Scientist: The target is an anti-sigma factor antagonist from Blastococcus, possibly just one domain of it: MDRTQTRDSGDTSGVRQFVADDLLGVEVAPSNGGAMVTVSPTGEVDFLTAAVLRSALLSCLQPPCTHVIVDLDEVTFLNCAGLTVLAEARHLAEADGIRLTLRGGQLAVRRPLQLTGLWARLTASPG

The starting binder is a nanobody, numbered sequentially along its chain: QVQLVESGGGLVQAGGSLRLSCAASGFTLSTYDVRWYRQAPGKEREWVAAINIILGGTYYADSVKGRFTISRDNAKNTVYLQMNSLKPEDTAVYYCNVSRRGLYSYGENYWGQGTQVTVSA

Predicted starting complex, target first:
Amino acid sequence: MDRTQTRDSGDTSGVRQFVADDLLGVEVAPSNGGAMVTVSPTGEVDFLTAAVLRSALLSCLQPPCTHVIVDLDEVTFLNCAGLTVLAEARHLAEADGIRLTLRGGQLAVRRPLQLTGLWARLTASPG
Amino acid sequence: QVQLVESGGGLVQAGGSLRLSCAASGFTLSTYDVRWYRQAPGKEREWVAAINIILGGTYYADSVKGRFTISRDNAKNTVYLQMNSLKPEDTAVYYCNVSRRGLYSYGENYWGQGTQVTVSA
């Protein structure tokens, strides 16, 4: 099943959207001449939707981008598939000298991961 | 058979211009990100310019902004790097890189063999 498609929702803003039906949307918004990119998923990240988030992140982990921010404020659910995508993205970012920063996250999504120590490892300041 | 072949390098005096070409065969270039990199003797390879499909547009390293222009001709399946106002520090082997990340991680990443650019004082 193909759950991924790309829509251009704002020509003048430079924002790109990736969607998996009504389950996950991902906005990609470049700034600072493309050197900084904010990736903003909305909805649920699981095995069925994680590929959409992965595609959005991988599109940013190359020049000109030097800093990717993943904003989790609108994520309503994130499981092991989502964590795997974020871990892969951090690994690839380090390999290419790109800073990856996770921010935000609703308490229900962030708190359980913080208590297990996994969230801190993925949100720690990169070297 | 997938190939990227760079051409157009050579010896030029400071202040001069060159146009590099990167001809693609075995695939259609129009859906790929394209980047130029360069590597001077004894230095690490550095990114120079890009066409990014997802972000939409052309991008340049600070060291070349205003002097270099990346472009693409889809009919000829070829990418160009127009280099103006060349300086001795632009001396390097220039490499064309073409990549596309698949939705399900099939990532394609191709490199050319490089073309030498030498800028004399």

Where does it sit?

Colleague: On a site combining the target's helix around Ser55, the loop from Gln62 to Pro64, and a patch around Pro30 and Val37. The binder's Arg35 hydrogen-bonds to that loop, and its Trp47 lies against the loop's prolines. CDR2 covers the patch, while CDR3 reaches the helix. All structures and effects here come from a prediction model, so real binding may differ.

Scientist: Each step is compared with the best design so far, the reference. What about methionine in place of Asn52 in CDR2, with isoleucine in place of Arg101 in CDR3?

Colleague: The pair ranks better and becomes the reference. Asn52 only grazes the target's Pro64, whereas methionine rests against it. Isoleucine keeps arginine's contact with target Leu58 and adds Ser55 and Ser59. Both plausibly suit these partly nonpolar surfaces, though the credit can't be divided.

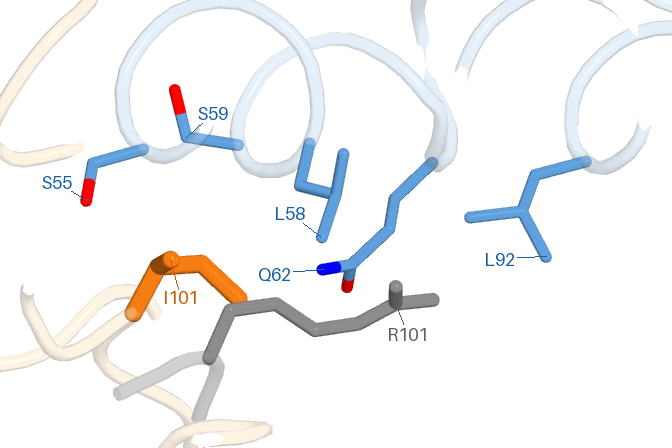
Isoleucine (orange, the new side chain) in place of Arg101 (gray, the old), with target residues in blue, including Ser55, Leu58 and Ser59. Dashes in these pictures mark polar contacts in a single prediction; only those that persist from model to model count as bonds in the text.

Scientist: Lysine in place of Met52, glutamate in place of Ile53 and leucine in place of Ile54?

Colleague: That ranks far worse, with no reliable pose. Of these CDR2 residues, only Met52 touches the target steadily in the reference, at Pro64. A charge beside that nonpolar ring may be costly, but any of the three could contribute.

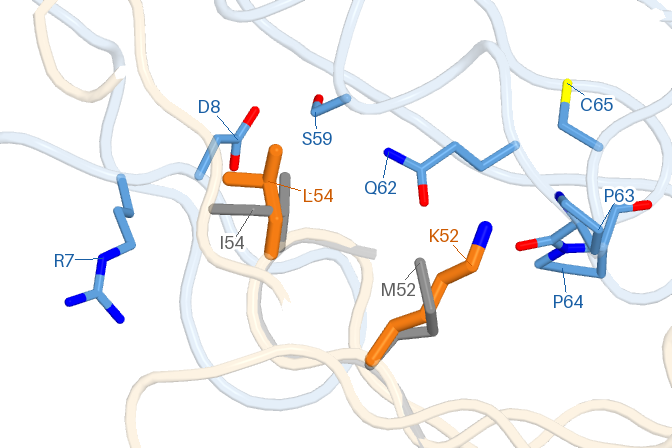
Lysine in place of Met52 and leucine in place of Ile54, overlaid on the earlier pose near target Ser59, Pro63 and Pro64.

Scientist: In CDR3, valine in place of Gly102 and proline in place of Leu103?

Colleague: They are predicted to boost binding, and both stay. Leu103 reaches the target's Arg3, Thr4, Ala51 and Val52, while proline settles on Val52 and Ser55. Position 102 loses its backbone hydrogen bond to Ser55, but the binder's Tyr104 gains one to the backbone of target Leu48 and meets Val52. A stiffer loop may present that tyrosine more favorably.

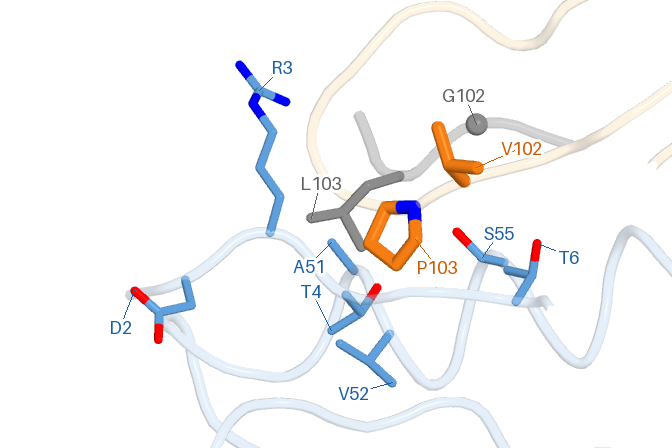
Valine in place of Gly102 and proline in place of Leu103, near target Ala51, Val52 and Ser55.

Scientist: Isoleucine in place of Leu29, in CDR1?

Colleague: It ranks better and joins the reference. Neither residue touches the target steadily, and the binder's Ile54 loses contact with target Arg16, so the contacts don't explain the gain.

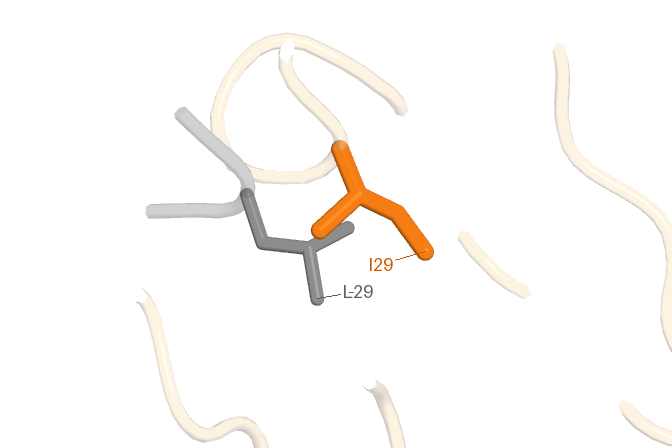
Isoleucine in place of Leu29, with no target residue near enough to show.

Scientist: Tyrosine in place of Pro103?

Colleague: Predicted binding is greatly diminished. Proline sits on the target's Ala51, Val52 and Ser55, but tyrosine lies against Thr4, Gln5 and Thr6 instead. The pose shifts, and the binder's Tyr104 loses its hydrogen bond to Leu48. This single mutation suggests that proline's compact, rigid ring helps seat CDR3 on the helix.

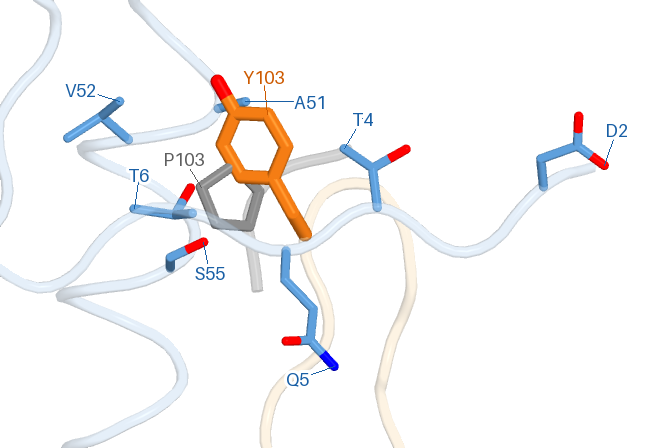
Tyrosine in place of Pro103, with target Thr4, Gln5, Thr6 and Val52.

Scientist: What about restoring arginine in place of Ile101 and leucine in place of Pro103?

Colleague: The combination ranks far worse. Arginine keeps target Leu58 but loses Ser55, and leucine merely brushes Asp2 and Ser55. Again the binder shifts and its Tyr104 hydrogen bond goes, which hints that this bond depends on how the neighboring residues sit.

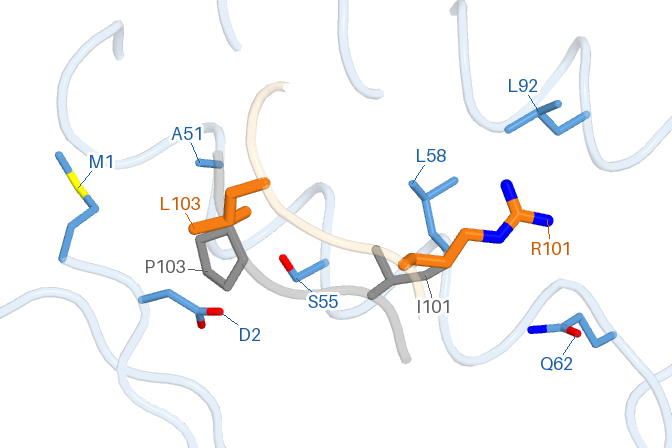
Arginine in place of Ile101 and leucine in place of Pro103, near target Asp2, Ser55 and Leu58.

Scientist: Leucine in place of Met52, arginine in place of Ile53 and alanine in place of Pro103?

Colleague: Much worse in rank, and the binder can't be placed with confidence. In the reference, Met52 lies on target Pro64 and Pro103 on the helix, while Ile53 hardly meets Arg16. Disturbing two contact points together may be too much.

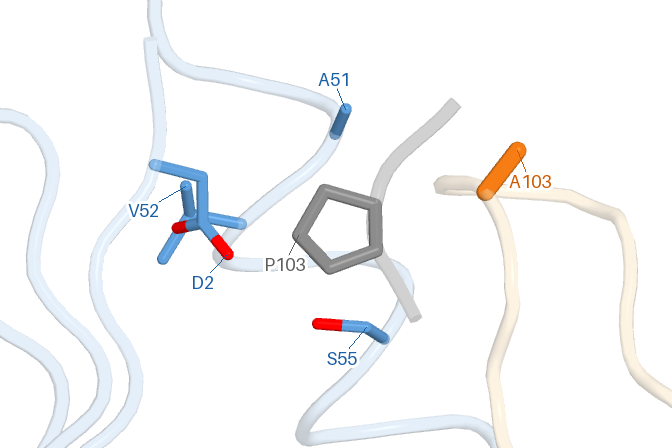
Alanine in place of Pro103, overlaid on the earlier pose beside target Ala51, Val52 and Ser55.

Scientist: Valine in place of Ile54, arginine in place of Tyr59 and glycine in place of Pro103?

Colleague: These are predicted to diminish binding sharply, and no dependable pose emerges. The reference has Ile54 on target Phe18 and Ser59, and Tyr59 across Gly33, Gly34 and Pro64. Valine is shorter, arginine trades an aromatic ring for a charge, and glycine loosens CDR3. Any of those could matter.

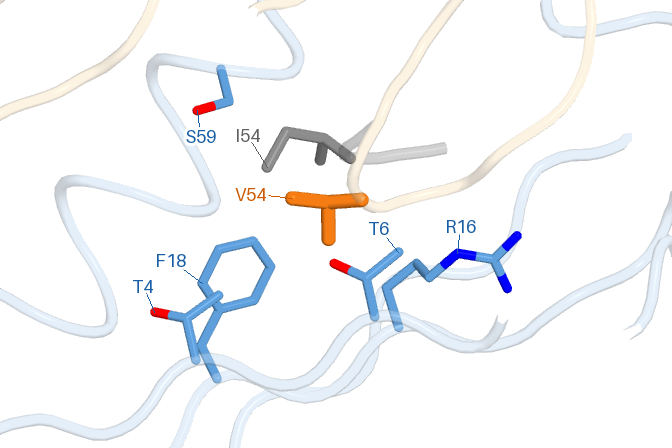
Valine in place of Ile54, overlaid on the earlier pose near target Arg16, Phe18 and Ser59.

Scientist: Isoleucine in place of Thr31, in CDR1?

Colleague: The rank is about the same, so the reference stands. Neither side chain makes lasting contact with the target, so the added nonpolar surface seems to go unused.

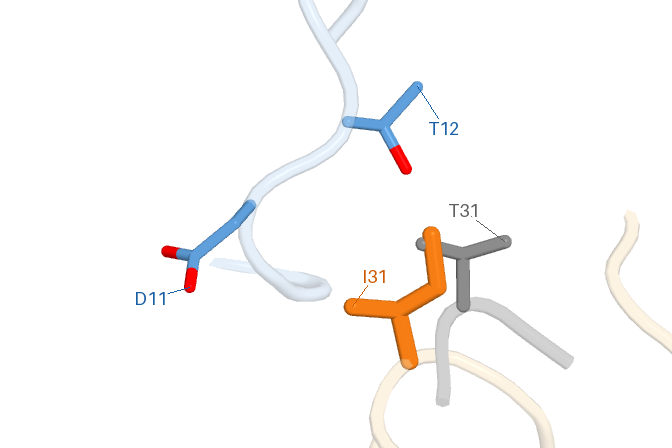
Isoleucine in place of Thr31, with target Asp11 and Thr12.

Scientist: Proline in place of Thr58, in CDR2?

Colleague: Predicted binding is essentially unchanged, and threonine stays. Neither contacts the target steadily, but the neighbors adjust. The binder's Ile54 trades target Ser59 for Arg16, including a backbone hydrogen bond, and its Leu55 trades Pro64 for Val28. Those exchanges may cancel out.

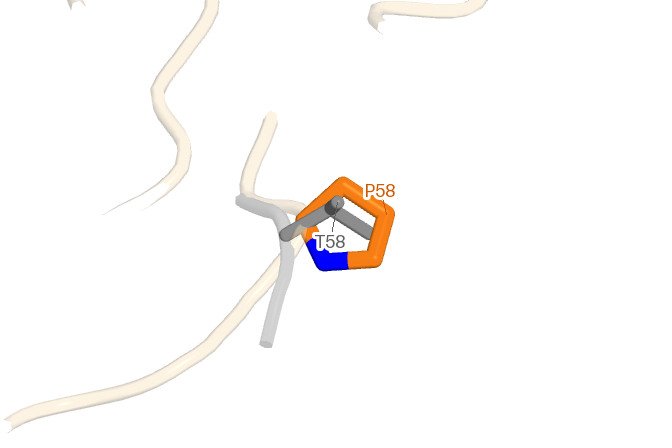
Proline in place of Thr58, with no target residue within drawing range.

Scientist: In CDR3, aspartate in place of Ser99, aspartate in place of Tyr104 and alanine in place of Ser105?

Colleague: That ranks far below the reference, without a trustworthy pose. Both serines touch the target only lightly, whereas Tyr104 bonds to the Leu48 backbone and covers Ala51. Losing that ring is a plausible cause, though the added negative charges may also hurt.

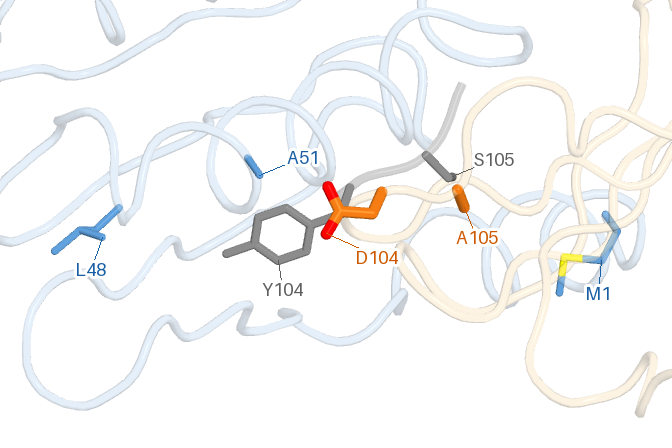
Aspartate in place of Tyr104 and alanine in place of Ser105, near target Leu48 and Ala51.

Scientist: Glutamate in place of Tyr59, phenylalanine in place of Ile101 and asparagine in place of Pro103?

Colleague: A steep fall in predicted binding, with placement uncertain. In the reference, Tyr59 covers the target's Gly33, Gly34 and Pro64, and the other two rest on the helix. Glutamate and asparagine bring polar groups to largely nonpolar contacts, and phenylalanine may be too bulky, but their effects can't be separated.

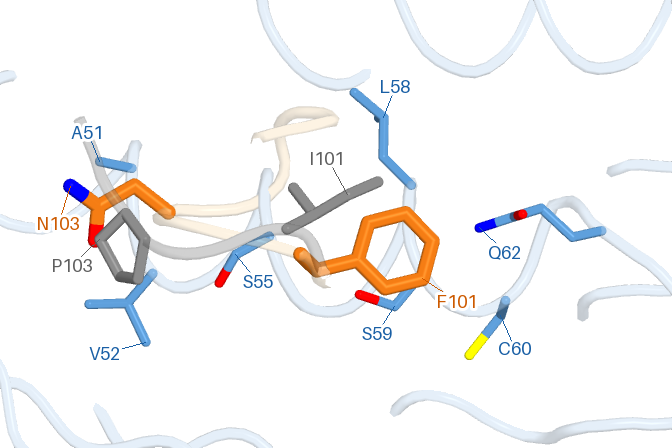
Phenylalanine in place of Ile101 and asparagine in place of Pro103, overlaid on the earlier pose near target Val52, Ser55 and Leu58.

Scientist: Arginine in place of Gly56, in CDR2?

Colleague: It ranks about level and isn't kept. Glycine skims the target's Arg16, while arginine lies against Val15, and the binder's Ile54 picks up Val28. There seems to be room here, but extra contact brings no clear benefit.

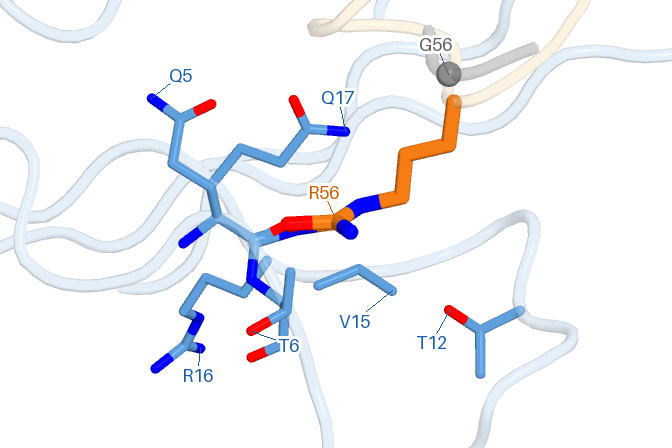
Arginine in place of Gly56, near target Val15, Arg16 and Gln17.

Scientist: Tyrosine in place of Leu55 and histidine in place of Tyr59?

Colleague: Together they rank far worse. Tyrosine keeps leucine's contacts with target Pro30, Val37 and Pro64 and adds Val28. Histidine keeps Pro64 and hydrogen-bonds to the Gly33 backbone, but no longer lies across Gly33 and Gly34. That lost cover, or a polar hydroxyl in the nonpolar patch, might matter, yet the contacts don't readily explain so large a drop.

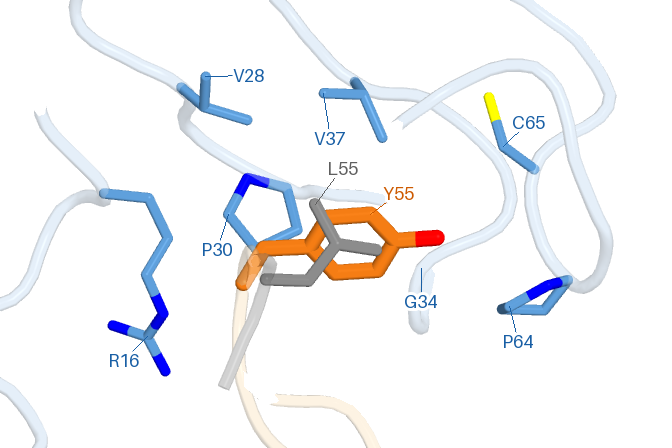
Tyrosine in place of Leu55, among target Val28, Pro30, Val37 and Pro64.

Scientist: Threonine in place of Ile101 and methionine in place of Tyr104?

Colleague: They are predicted to diminish binding greatly. Threonine keeps target Leu58 but swaps Ser55 for Ser59. Methionine still meets Ala51, but has no hydroxyl to offer, and the hydrogen bond to Leu48 disappears. The pose shifts and the binder's Pro103 leaves Val52, suggesting a looser hold on the helix.

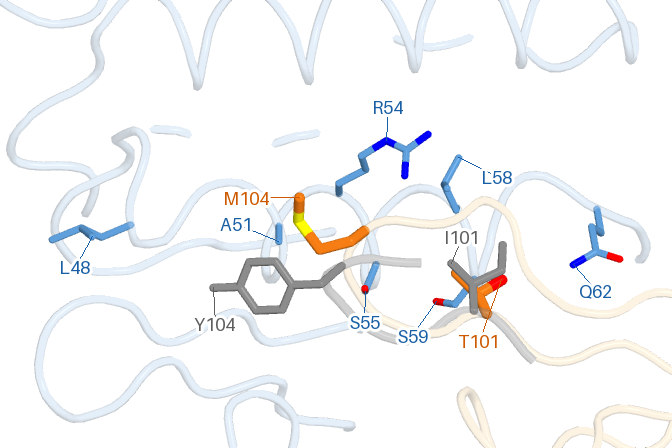
Threonine in place of Ile101 and methionine in place of Tyr104, near target Leu48, Ala51, Ser55 and Leu58.

Scientist: Histidine in place of Leu55 and leucine in place of Tyr104?

Colleague: The design ranks much worse and finds no convincing pose. Histidine is more polar than the leucine that lies on target Pro30 and Val37, and leucine can't reproduce tyrosine's bond to Leu48. Either mutation could be responsible.

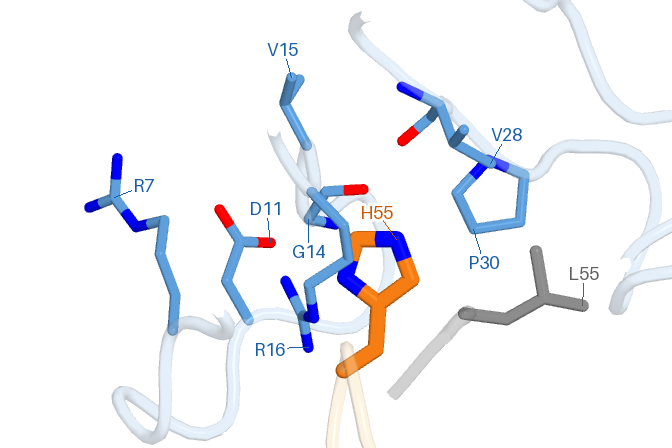
Histidine in place of Leu55, overlaid on the earlier pose near target Val15, Val28 and Pro30.

Scientist: In CDR3, proline in place of Tyr106, alanine in place of Gly107 and aspartate in place of Asn109?

Colleague: This set ranks better and becomes the reference. None of these positions holds steady contact with the target, before or after, but the binder's Val102 gains a backbone hydrogen bond to target Ser55. Proline and alanine restrict the backbone, so the benefit may come from loop shape.

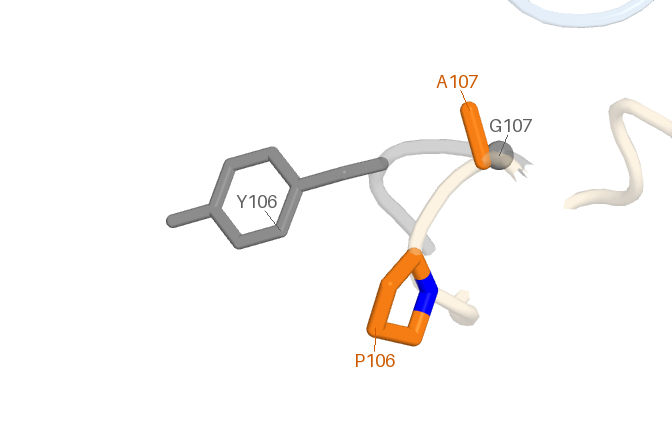
Proline in place of Tyr106 and alanine in place of Gly107, with the old binder overlaid on the new pose and no target residue near enough to show.

Scientist: Glutamate in place of Arg35 in CDR1, and leucine in place of Ile53?

Colleague: They rank far worse, leaving no credible pose. Arg35 hydrogen-bonds to target Gln62 and the Pro63 backbone, while Ile53 only brushes Val15. Glutamate is shorter, oppositely charged and unable to donate those bonds, making it the likelier cause.

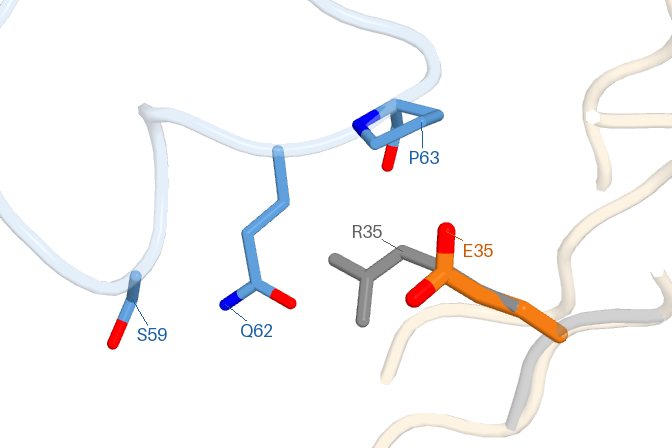
Glutamate in place of Arg35, overlaid on the earlier pose near target Gln62 and Pro63.

Scientist: Which design comes out best overall?

Colleague: The one carrying Ile29, Met52, Ile101, Val102, Pro103, Pro106, Ala107 and Asp109. It ranks far better than the start and has a confidently predicted interface: QVQLVESGGGLVQAGGSLRLSCAASGFTISTYDVRWYRQAPGKEREWVAAIMIILGGTYYADSVKGRFTISRDNAKNTVYLQMNSLKPEDTAVYYCNVSRIVPYSPAEDYWGQGTQVTVSA

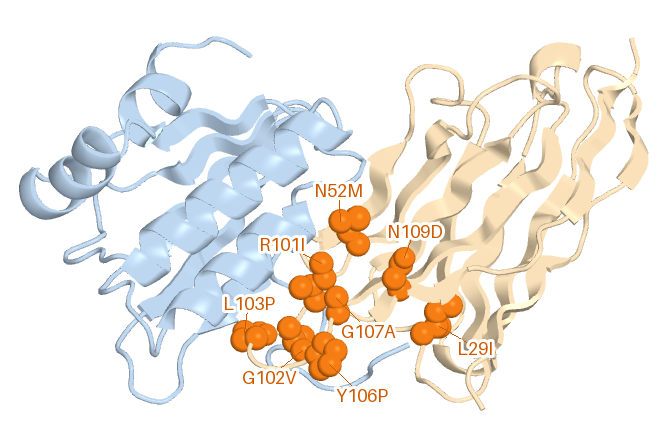
The final complex, with the target pale blue, the binder pale orange and side chains that differ from the start as orange spheres.

Scientist: So what does this target want from a binder?

Colleague: At the target's Gln62 to Pro64 loop, the predictions favor a long hydrogen-bond donor, the binder's Arg35, with Tyr37, Trp47 and Met52 against the prolines. They favor aliphatic Leu55 on the Pro30 and Val37 patch, and aromatic Tyr59 over the two glycines.

Along the helix, they favor nonpolar Ile101, a backbone hydrogen bond from Val102, rigid Pro103, and Tyr104 bonded to the target's Leu48 backbone. A constrained loop beyond those residues may help.

They argue against replacing Pro103, giving up either Tyr59 or Tyr104, reversing the charge at 35, or putting charged or more polar side chains on the nonpolar contacts. Most of that evidence comes from combined mutations, and only tyrosine in place of Pro103 shows a loss on its own.